# Substitutions in a minibinder against Clostridium prohead protease

Target, prohead protease from Clostridium: MVNIKKLMKDTLSDTEILNLTADKKVYFLHAENPKQPYIEYEIFDENGEEWAENKEIATNYYVQVDIFSKTDYTNLENKIKEIMTNAGFNRSMCADLYENDTQLFHKAMRFFITLNND

Starting binder: DELIEKAERVLENPKGRHILRKMLIFSNNPYFGSGLSKEEIRELAKEGIKKDPKEMERQLKQILDFIQ

Predicted structure:
């Protein structure tokens, strides 16, 4: 059985991604005192995708990766998309936002993946 | 009811509010470019509870477990 939280951490901990972050790590849900640019990730939903005789045999996981940065994040954004796609995630929605509290640019990127339950 | 109370507990914690805001960014928010105020997050959470209470309960429980 695949642990989606571990899969997200391992996927995002690719050296090429980490080298573009200030702290050289990625943060689950909330970063405590991070240096920008930094990345947070979350799993915001899951549901059954495939059923055989009333048993769920594949599960959809819906995840989000958030970049926070004072400067242009195009290289970091593109690397995350590349690495996530190569790991089997499918892109969905994204948004460019601004964080008034911290005065950081914020890129929210959503992905999903269907995984077999075995 | 109980889900609304959970949402309020999350909103009163700055870390919880941050996480919930990120989970609600794409929930029919016409002001994506400006970020979400606490009151806007509250309203989106109420709409989410009405629309898909199971999803919202899962999200709120995850956040509450993280911030306790």
């Amino acid at each position: 059985m695949v642990n989606i939280k571990k899969l997200m951490k391992d996927t995002l901990s690719d050296t090429e991604i980490l080298n573009l972050t200030a702290d050289k790590k990625v943060y689950f849900l909330h970063a405590e005192n991070p240096k920008q640019p930094y990345i947070e990730y979350e799993i915001f939903d899951e549901n059954g995708e495939e059923w055989a005789e009333n048993k769920e045999i594949a599960t959809n996981y819906y995840v989000q990766v958030d970049i926070f940065s004072k400067t242009d994040y195009t290289n970091l954004e593109n690397k995350i998309k590349e690495i996530m796609t190569n790991a089997g995630f499918n892109r969905s929605m994204c948004a460019d936002l601004y964080e008034n509290d911290t005065q950081l640019f914020h890129k929210a990127m959503r992905f999903f993946i269907t995984l077999n339950n075995d | 009811d109980e889900l609304i109370e959970k949402a309020e507990r999350v909103l009163e914690n700055p870390k919880g509010r941050h996480i919930l805001r990120k989970m609600l960014i794409f929930s029919n928010n016409p002001y994506f470019g400006s970020g979400l105020s606490k009151e806007e997050i509250r309203e989106l959470a109420k709409e989410g509870i009405k629309k898909d209470p199971k999803e919202m309960e899962r999200q709120l429980k995850q956040i509450l477990d993280f911030i306790q």

Every structure and binding outcome here comes from prediction, not measurement.

## H18L, F26I and E55Y

Under H18L, F26I and E55Y, predicted affinity moves sharply downward. In the starting binder, His18 hydrogen-bonds to target Glu40, Phe26 fills a largely nonpolar patch around target Met93, Ala95 and Ala108, and Glu55 lies near the like-charged target Asp45. The mutant cannot be placed reliably, so no single substitution can be blamed.

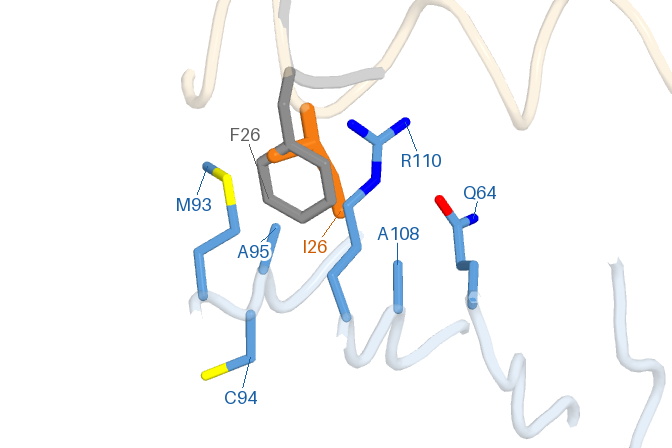
F26I near target Met93, Ala95 and Ala108, with the old side chain gray, the new one orange and target residues blue. Each close-up shows one of several predicted models, with close polar atoms joined by dashes; a bond that most other predictions lack is treated as absent in the text.

## L24W and I25H

Computed against the starting binder, L24W with I25H is strongly negative for binding. Binder position 24 only grazes target Arg110 either way, and His25 meets target Leu97 as Ile25 did. The contacts leave the loss unexplained, though polar histidine may be a poor partner for leucine.

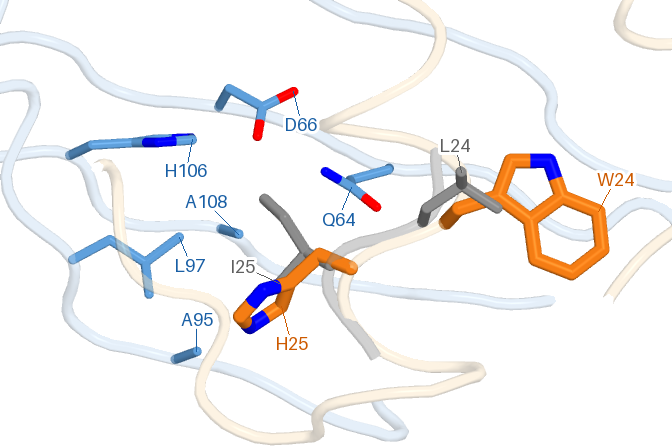
I25H and L24W near target Ala95, Leu97 and His106.

## K22G, Q59H and F66M

Think of K22G, Q59H and F66M as a major predicted downgrade to binding. No dependable pose emerges. Glycine cannot replace the salt bridges from binder Lys22 to target Glu40 and Glu42, and may destabilize helix 2. Also at stake are binder Gln59's hydrogen bond to the target Phe44 backbone and binder Phe66's contact with target Phe28, Leu29 and His30.

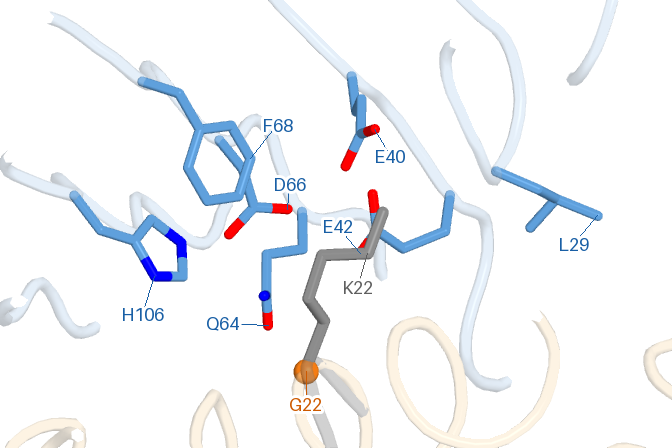
K22G laid onto the earlier pose, near target Glu40, Glu42 and Asp66.

## S34K and G48A

The S34K/G48A mutant roughly keeps its predicted affinity and is not adopted. Binder Ser34 only brushes target Tyr98 and Asn100, while Lys34 and both versions of position 48 make no lasting contact, so little is lost.

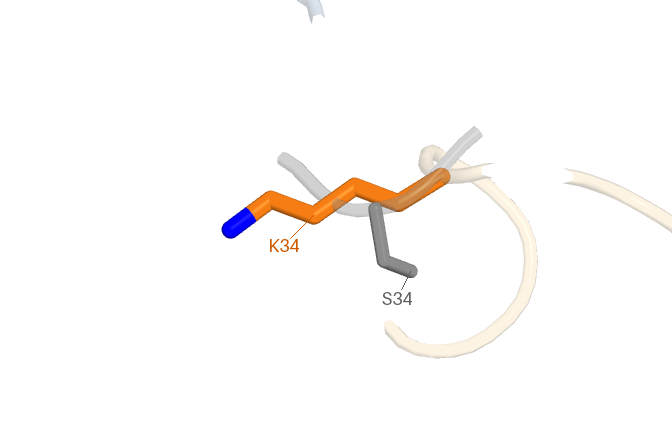
S34K, with no target residue close enough to draw.

## Y31P

Under Y31P, predicted affinity moves upward, and this mutant becomes the current lead. Binder Tyr31 has no stable partner, whereas Pro31 rests against target Ala95. Proline restricts the backbone, so it may steady this loop as well as adding nonpolar contact. Elsewhere, binder Gln59 settles against target Phe44, and binder His18 leaves target Phe68.

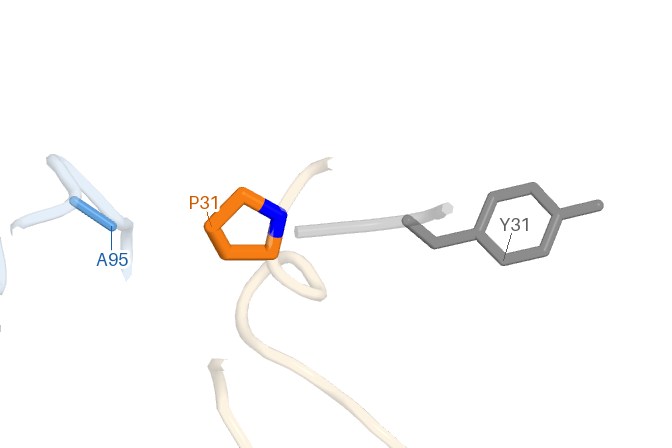
Y31P beside target Ala95, with the old binder laid onto the new pose.

## F26L, R58F and Q62M

Computed against the current lead, F26L with R58F and Q62M is about flat for binding and is not kept. Binder Leu26 reaches the same target residues as phenylalanine. Binder Phe58 gives up the salt bridge to target Asp45, and Met62 the hydrogen bond to the target Ile43 backbone, but both lie against target Met1 and Ile43. Added nonpolar contact may offset the polar losses.

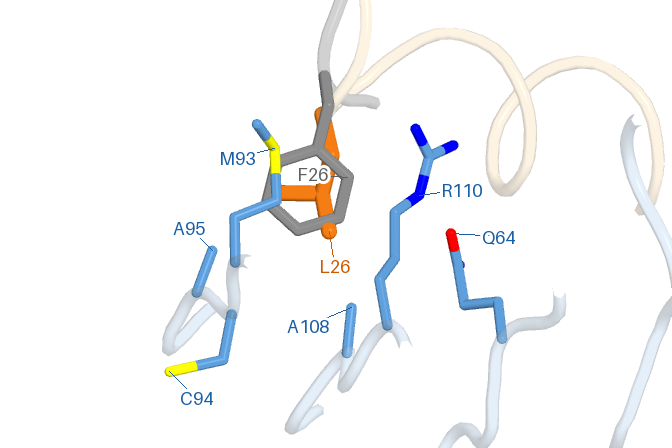
F26L near target Met93, Cys94, Ala95 and Ala108.

## G48Q and Q59N

Think of G48Q with Q59N as a predicted upgrade to binding; both enter the current lead. Binder Asn59 retains glutamine's contact and backbone hydrogen bond with target Phe44, Gln48 stays clear of the target, and binder Met23 loses contact with target Glu42 and Phe44. None of this explains the gain. Replacing glycine may stabilize helix 3, although the earlier mutant carrying Ala48 was flat.

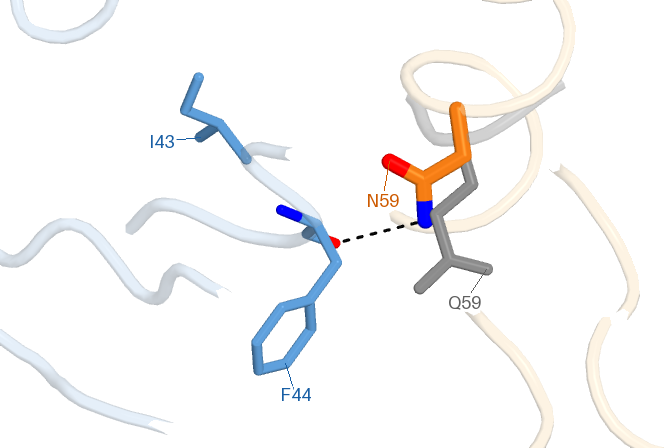
Q59N beside target Ile43 and Phe44.

## F32K, G35N and E55M

The F32K/G35N/E55M mutant gains predicted affinity and becomes the current lead. Binder Met55 still touches target Asp45, but without glutamate's repelling charge. Binder Asn35 hydrogen-bonds to target Asn100, which glycine only skimmed, while Lys32 gives up a marginal contact with target Leu97. Charge relief and the new bond are both plausible contributors.

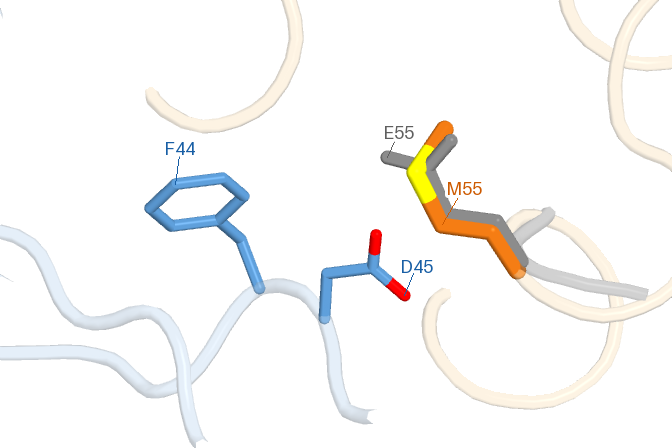
E55M beside target Phe44 and Asp45.

## K15Q and R58I

Under K15Q and R58I, predicted affinity moves downward. Binder Gln15 reduces the salt bridge with target Glu32 to a hydrogen bond. Binder Ile58 hardly reaches target Asp45 and Glu46, offering neither arginine's charge nor the broad contact seen with phenylalanine. Either loss could matter on this acidic surface.

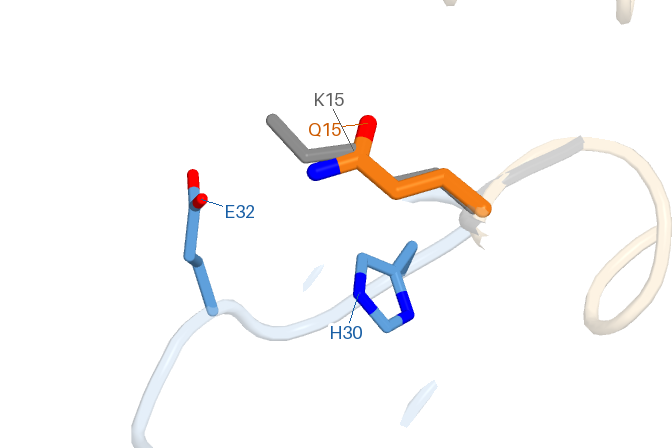
K15Q beside target His30 and Glu32.

## N59T, Q62W and F66L

Computed against the current lead, N59T with Q62W and F66L is strongly negative for binding. Binder Thr59 and Trp62 lose the hydrogen bonds to the backbone of target Phe44 and Ile43, respectively. Trp62 reaches target Phe28, but binder Leu66 retains only target Leu29. Helix 4 thus appears to loosen along its length.

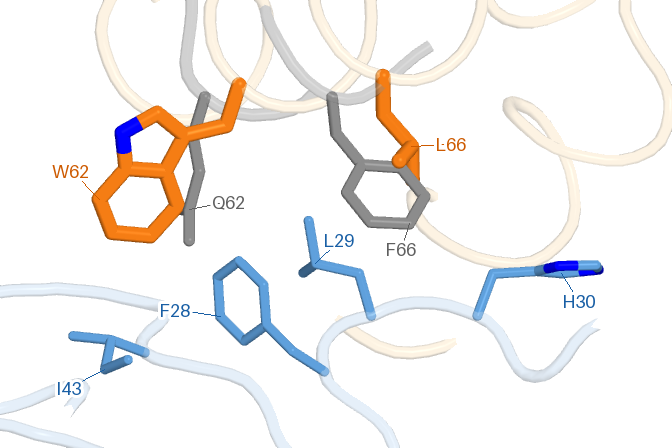
Q62W and F66L near target Phe28, Leu29, His30 and Ile43.

## K15G and F66I

Think of K15G with F66I as a predicted downgrade to binding. Binder Gly15 loses the salt bridge to target Glu32 and most contact with target His30. Binder Ile66, like leucine, touches target Leu29 alone, suggesting that spanning target Phe28 to His30 takes a broad ring.

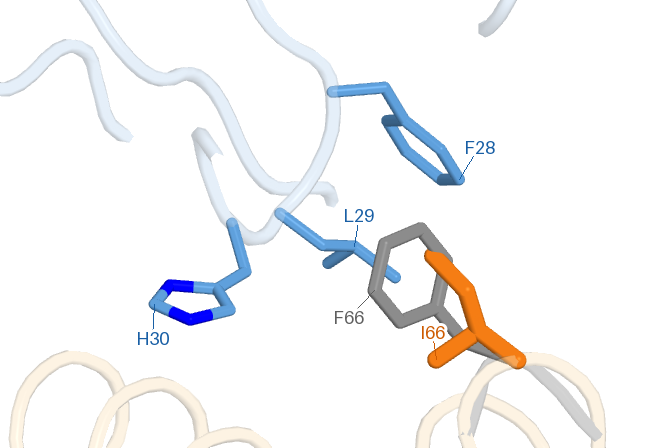
F66I beside target Phe28, Leu29 and His30.

## I19V and K22R

The I19V/K22R mutant loses predicted affinity. The shorter binder Val19 keeps target Leu29 but no longer reaches His30. Binder Arg22 preserves lysine's salt bridges and adds one to target Asp66, while binder Asn35 loses its bond to target Asn100. A richer charge network does not guarantee a better score overall.

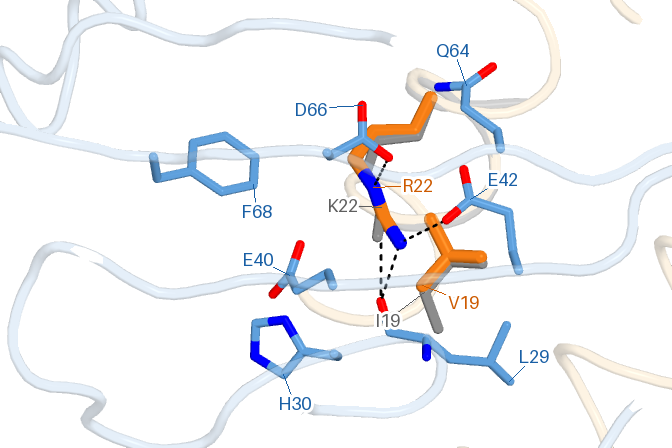
K22R and I19V near target Leu29, His30, Glu40, Glu42 and Asp66.

## F26Y

Under F26Y, predicted affinity moves downward. Binder Tyr26 keeps most of phenylalanine's contacts and hydrogen-bonds to the backbone of target Ala95 and Ala108, but no longer nestles against Ala108. Burying a hydroxyl means stripping away its water, a cost these bonds may not repay.

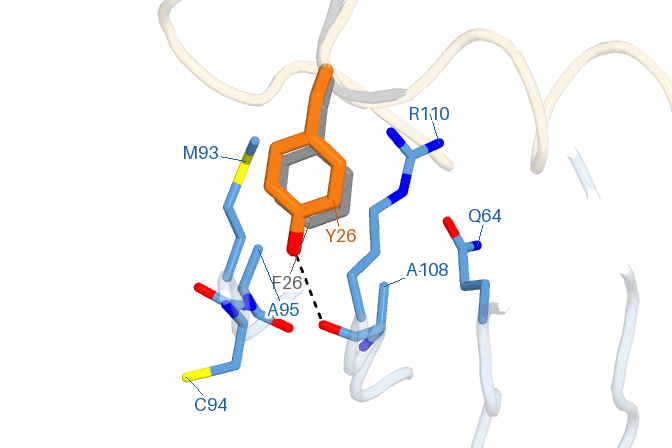
F26Y near target Met93, Ala95 and Ala108.

## F26D

Computed against the current lead, F26D is negative for binding. Binder Asp26 holds no stable contact, even with the positive target Arg110. Alongside the tyrosine and leucine results, this suggests that the patch prefers nonpolar bulk.

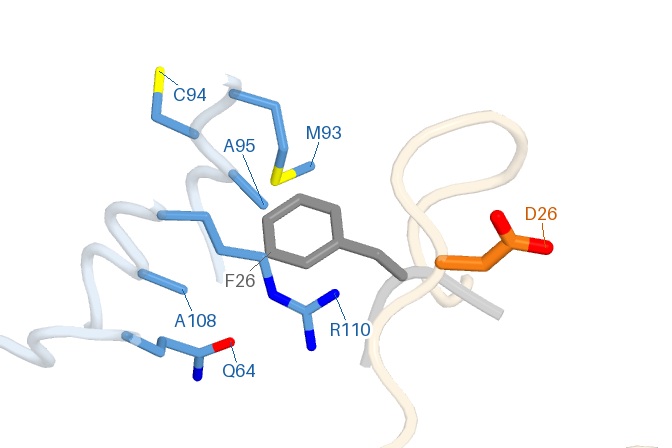
F26D near target Met93, Ala95 and Arg110.

## I25F, R58K and F66Q

Think of I25F, R58K and F66Q as a predicted downgrade to binding. Binder Phe25 extends from target Leu97 to Ala95, possibly displacing binder Pro31, which loses that contact. Binder Lys58 shifts the salt bridge from target Asp45 to Glu46, and Gln66 lets go of target Phe28 and His30.

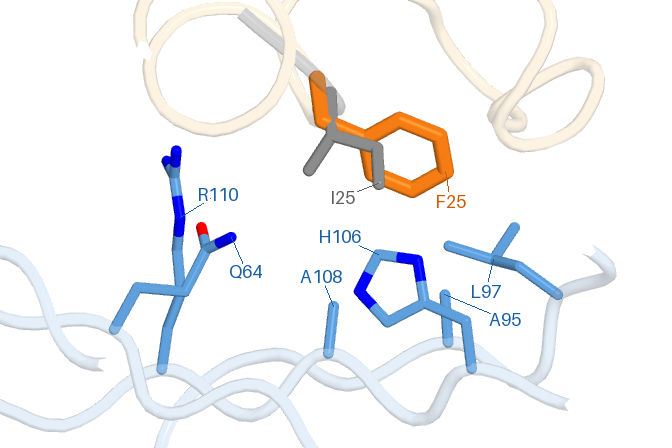
I25F near target Ala95 and Leu97.

## R21L, M23R and R58H

The R21L/M23R/R58H mutant loses much of its predicted affinity. Binder Leu21 and His58 forfeit the salt bridges to target Glu99 and Asp45, respectively. Binder Arg23 gains one with target Glu42, but binder His18 loses its bond to target Glu40, so the new charge may disturb an already satisfied site.

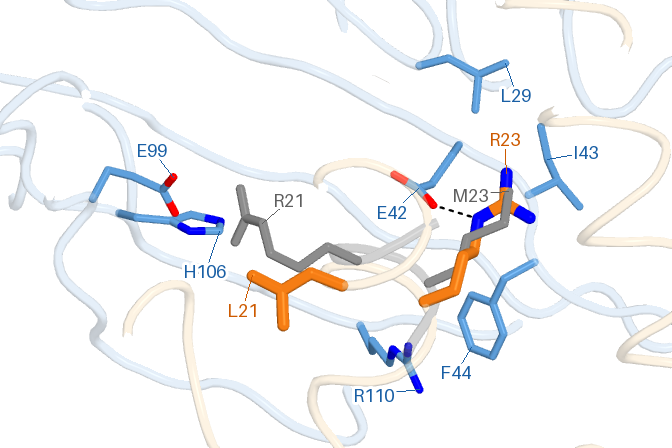
M23R and R21L near target Glu42, Phe44 and Glu99.

## I19K, R58K and N59S

Under I19K, R58K and N59S, predicted affinity moves sharply downward. Binder Lys19 keeps isoleucine's partners, target Leu29 and His30, but brings charge to a nonpolar contact. Binder Lys58 lacks the bridge to target Asp45, and Ser59 keeps the backbone bond to target Phe44 without resting against it. Each could contribute.

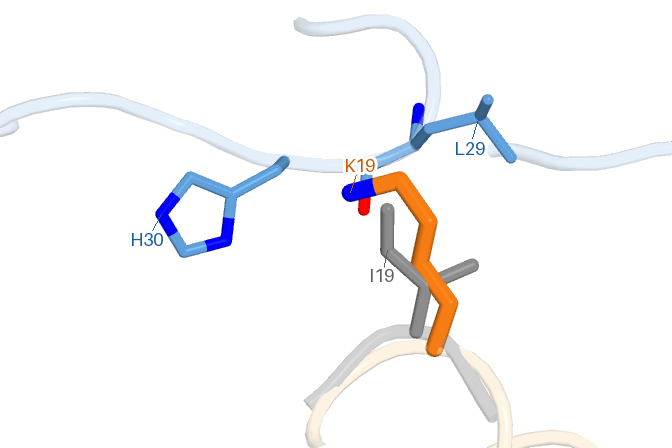
I19K beside target Leu29 and His30.

## I25A, F26Y and S34K

Computed against the current lead, I25A with F26Y and S34K is strongly negative for binding. Binder Ala25 falls short of target Leu97, which Tyr26 now touches. Binder Ser34 hydrogen-bonds to the target Tyr98 backbone in the current lead, and Lys34 loses this bond. Since F26Y alone costs less, the other substitutions probably deepen the loss.

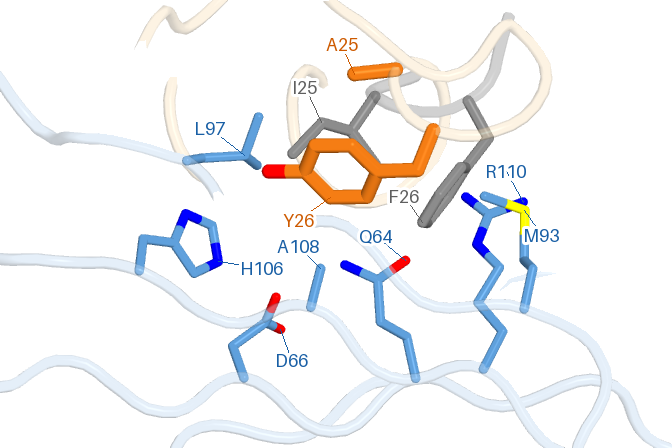
F26Y and I25A near target Met93, Leu97 and Ala108.

## K22R and M55N

Think of K22R with M55N as roughly neutral for predicted binding; neither is kept. Binder Arg22 again adds a bridge to target Asp66, while uncharged binder Asn55 hydrogen-bonds to target Asp45 and the Phe44 backbone. This points toward I19V as the liability in the earlier K22R pairing, unless Asn55 compensates here.

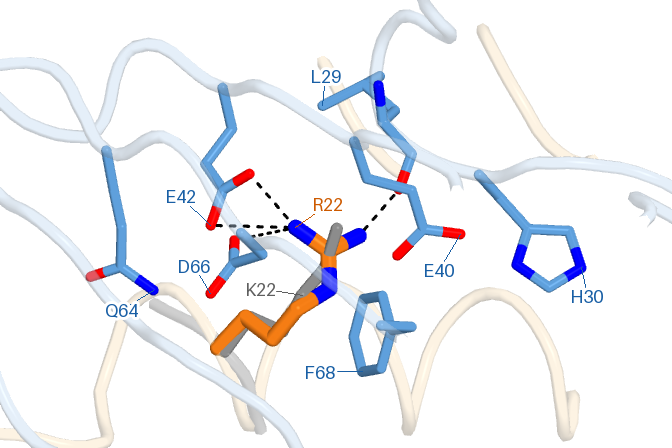
K22R near target Glu40, Glu42 and Asp66.

## The final design

The best design carries Y31P, F32K, G35N, G48Q, E55M and Q59N. It is predicted to bind far better than the start, with a confidently modelled interface.

Final binder: DELIEKAERVLENPKGRHILRKMLIFSNNPPKGSNLSKEEIRELAKEQIKKDPKMMERNLKQILDFIQ

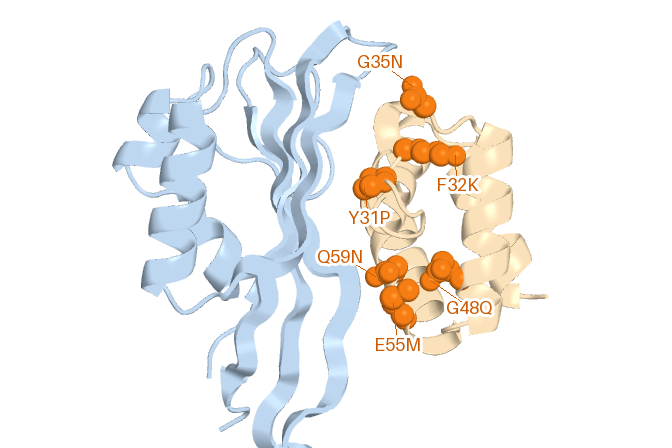
The final complex, with the target pale blue, the binder pale orange and side chains that differ from the start as orange spheres.

## What this target wants from a binder

The predictions favor positive binder residues facing the target's acids: Lys15 at Glu32, Arg21 at Glu99, lysine or arginine at position 22 by Glu40 and Glu42, and Arg58 at Asp45. Binder position 55, also beside target Asp45, appears best left uncharged.

They also favor well-fitted nonpolar binder side chains: Ile19 and Phe66 against target Leu29 and His30, Ile25 against target Leu97, and Phe26 and Pro31 around target Ala95. Polar binder residues supply hydrogen bonds, with His18 reaching target Glu40, Ser34 and Asn35 reaching target Tyr98 and Asn100, and Asn59 and Gln62 reaching the target backbone at Phe44 and Ile43.

The clearest things to avoid are a hydroxyl or negative charge at binder position 26, each tested alone. Combined substitutions also argue against shrinking or charging Ile19, replacing Ile25 or Phe66, and removing salt bridges without supplying other contact.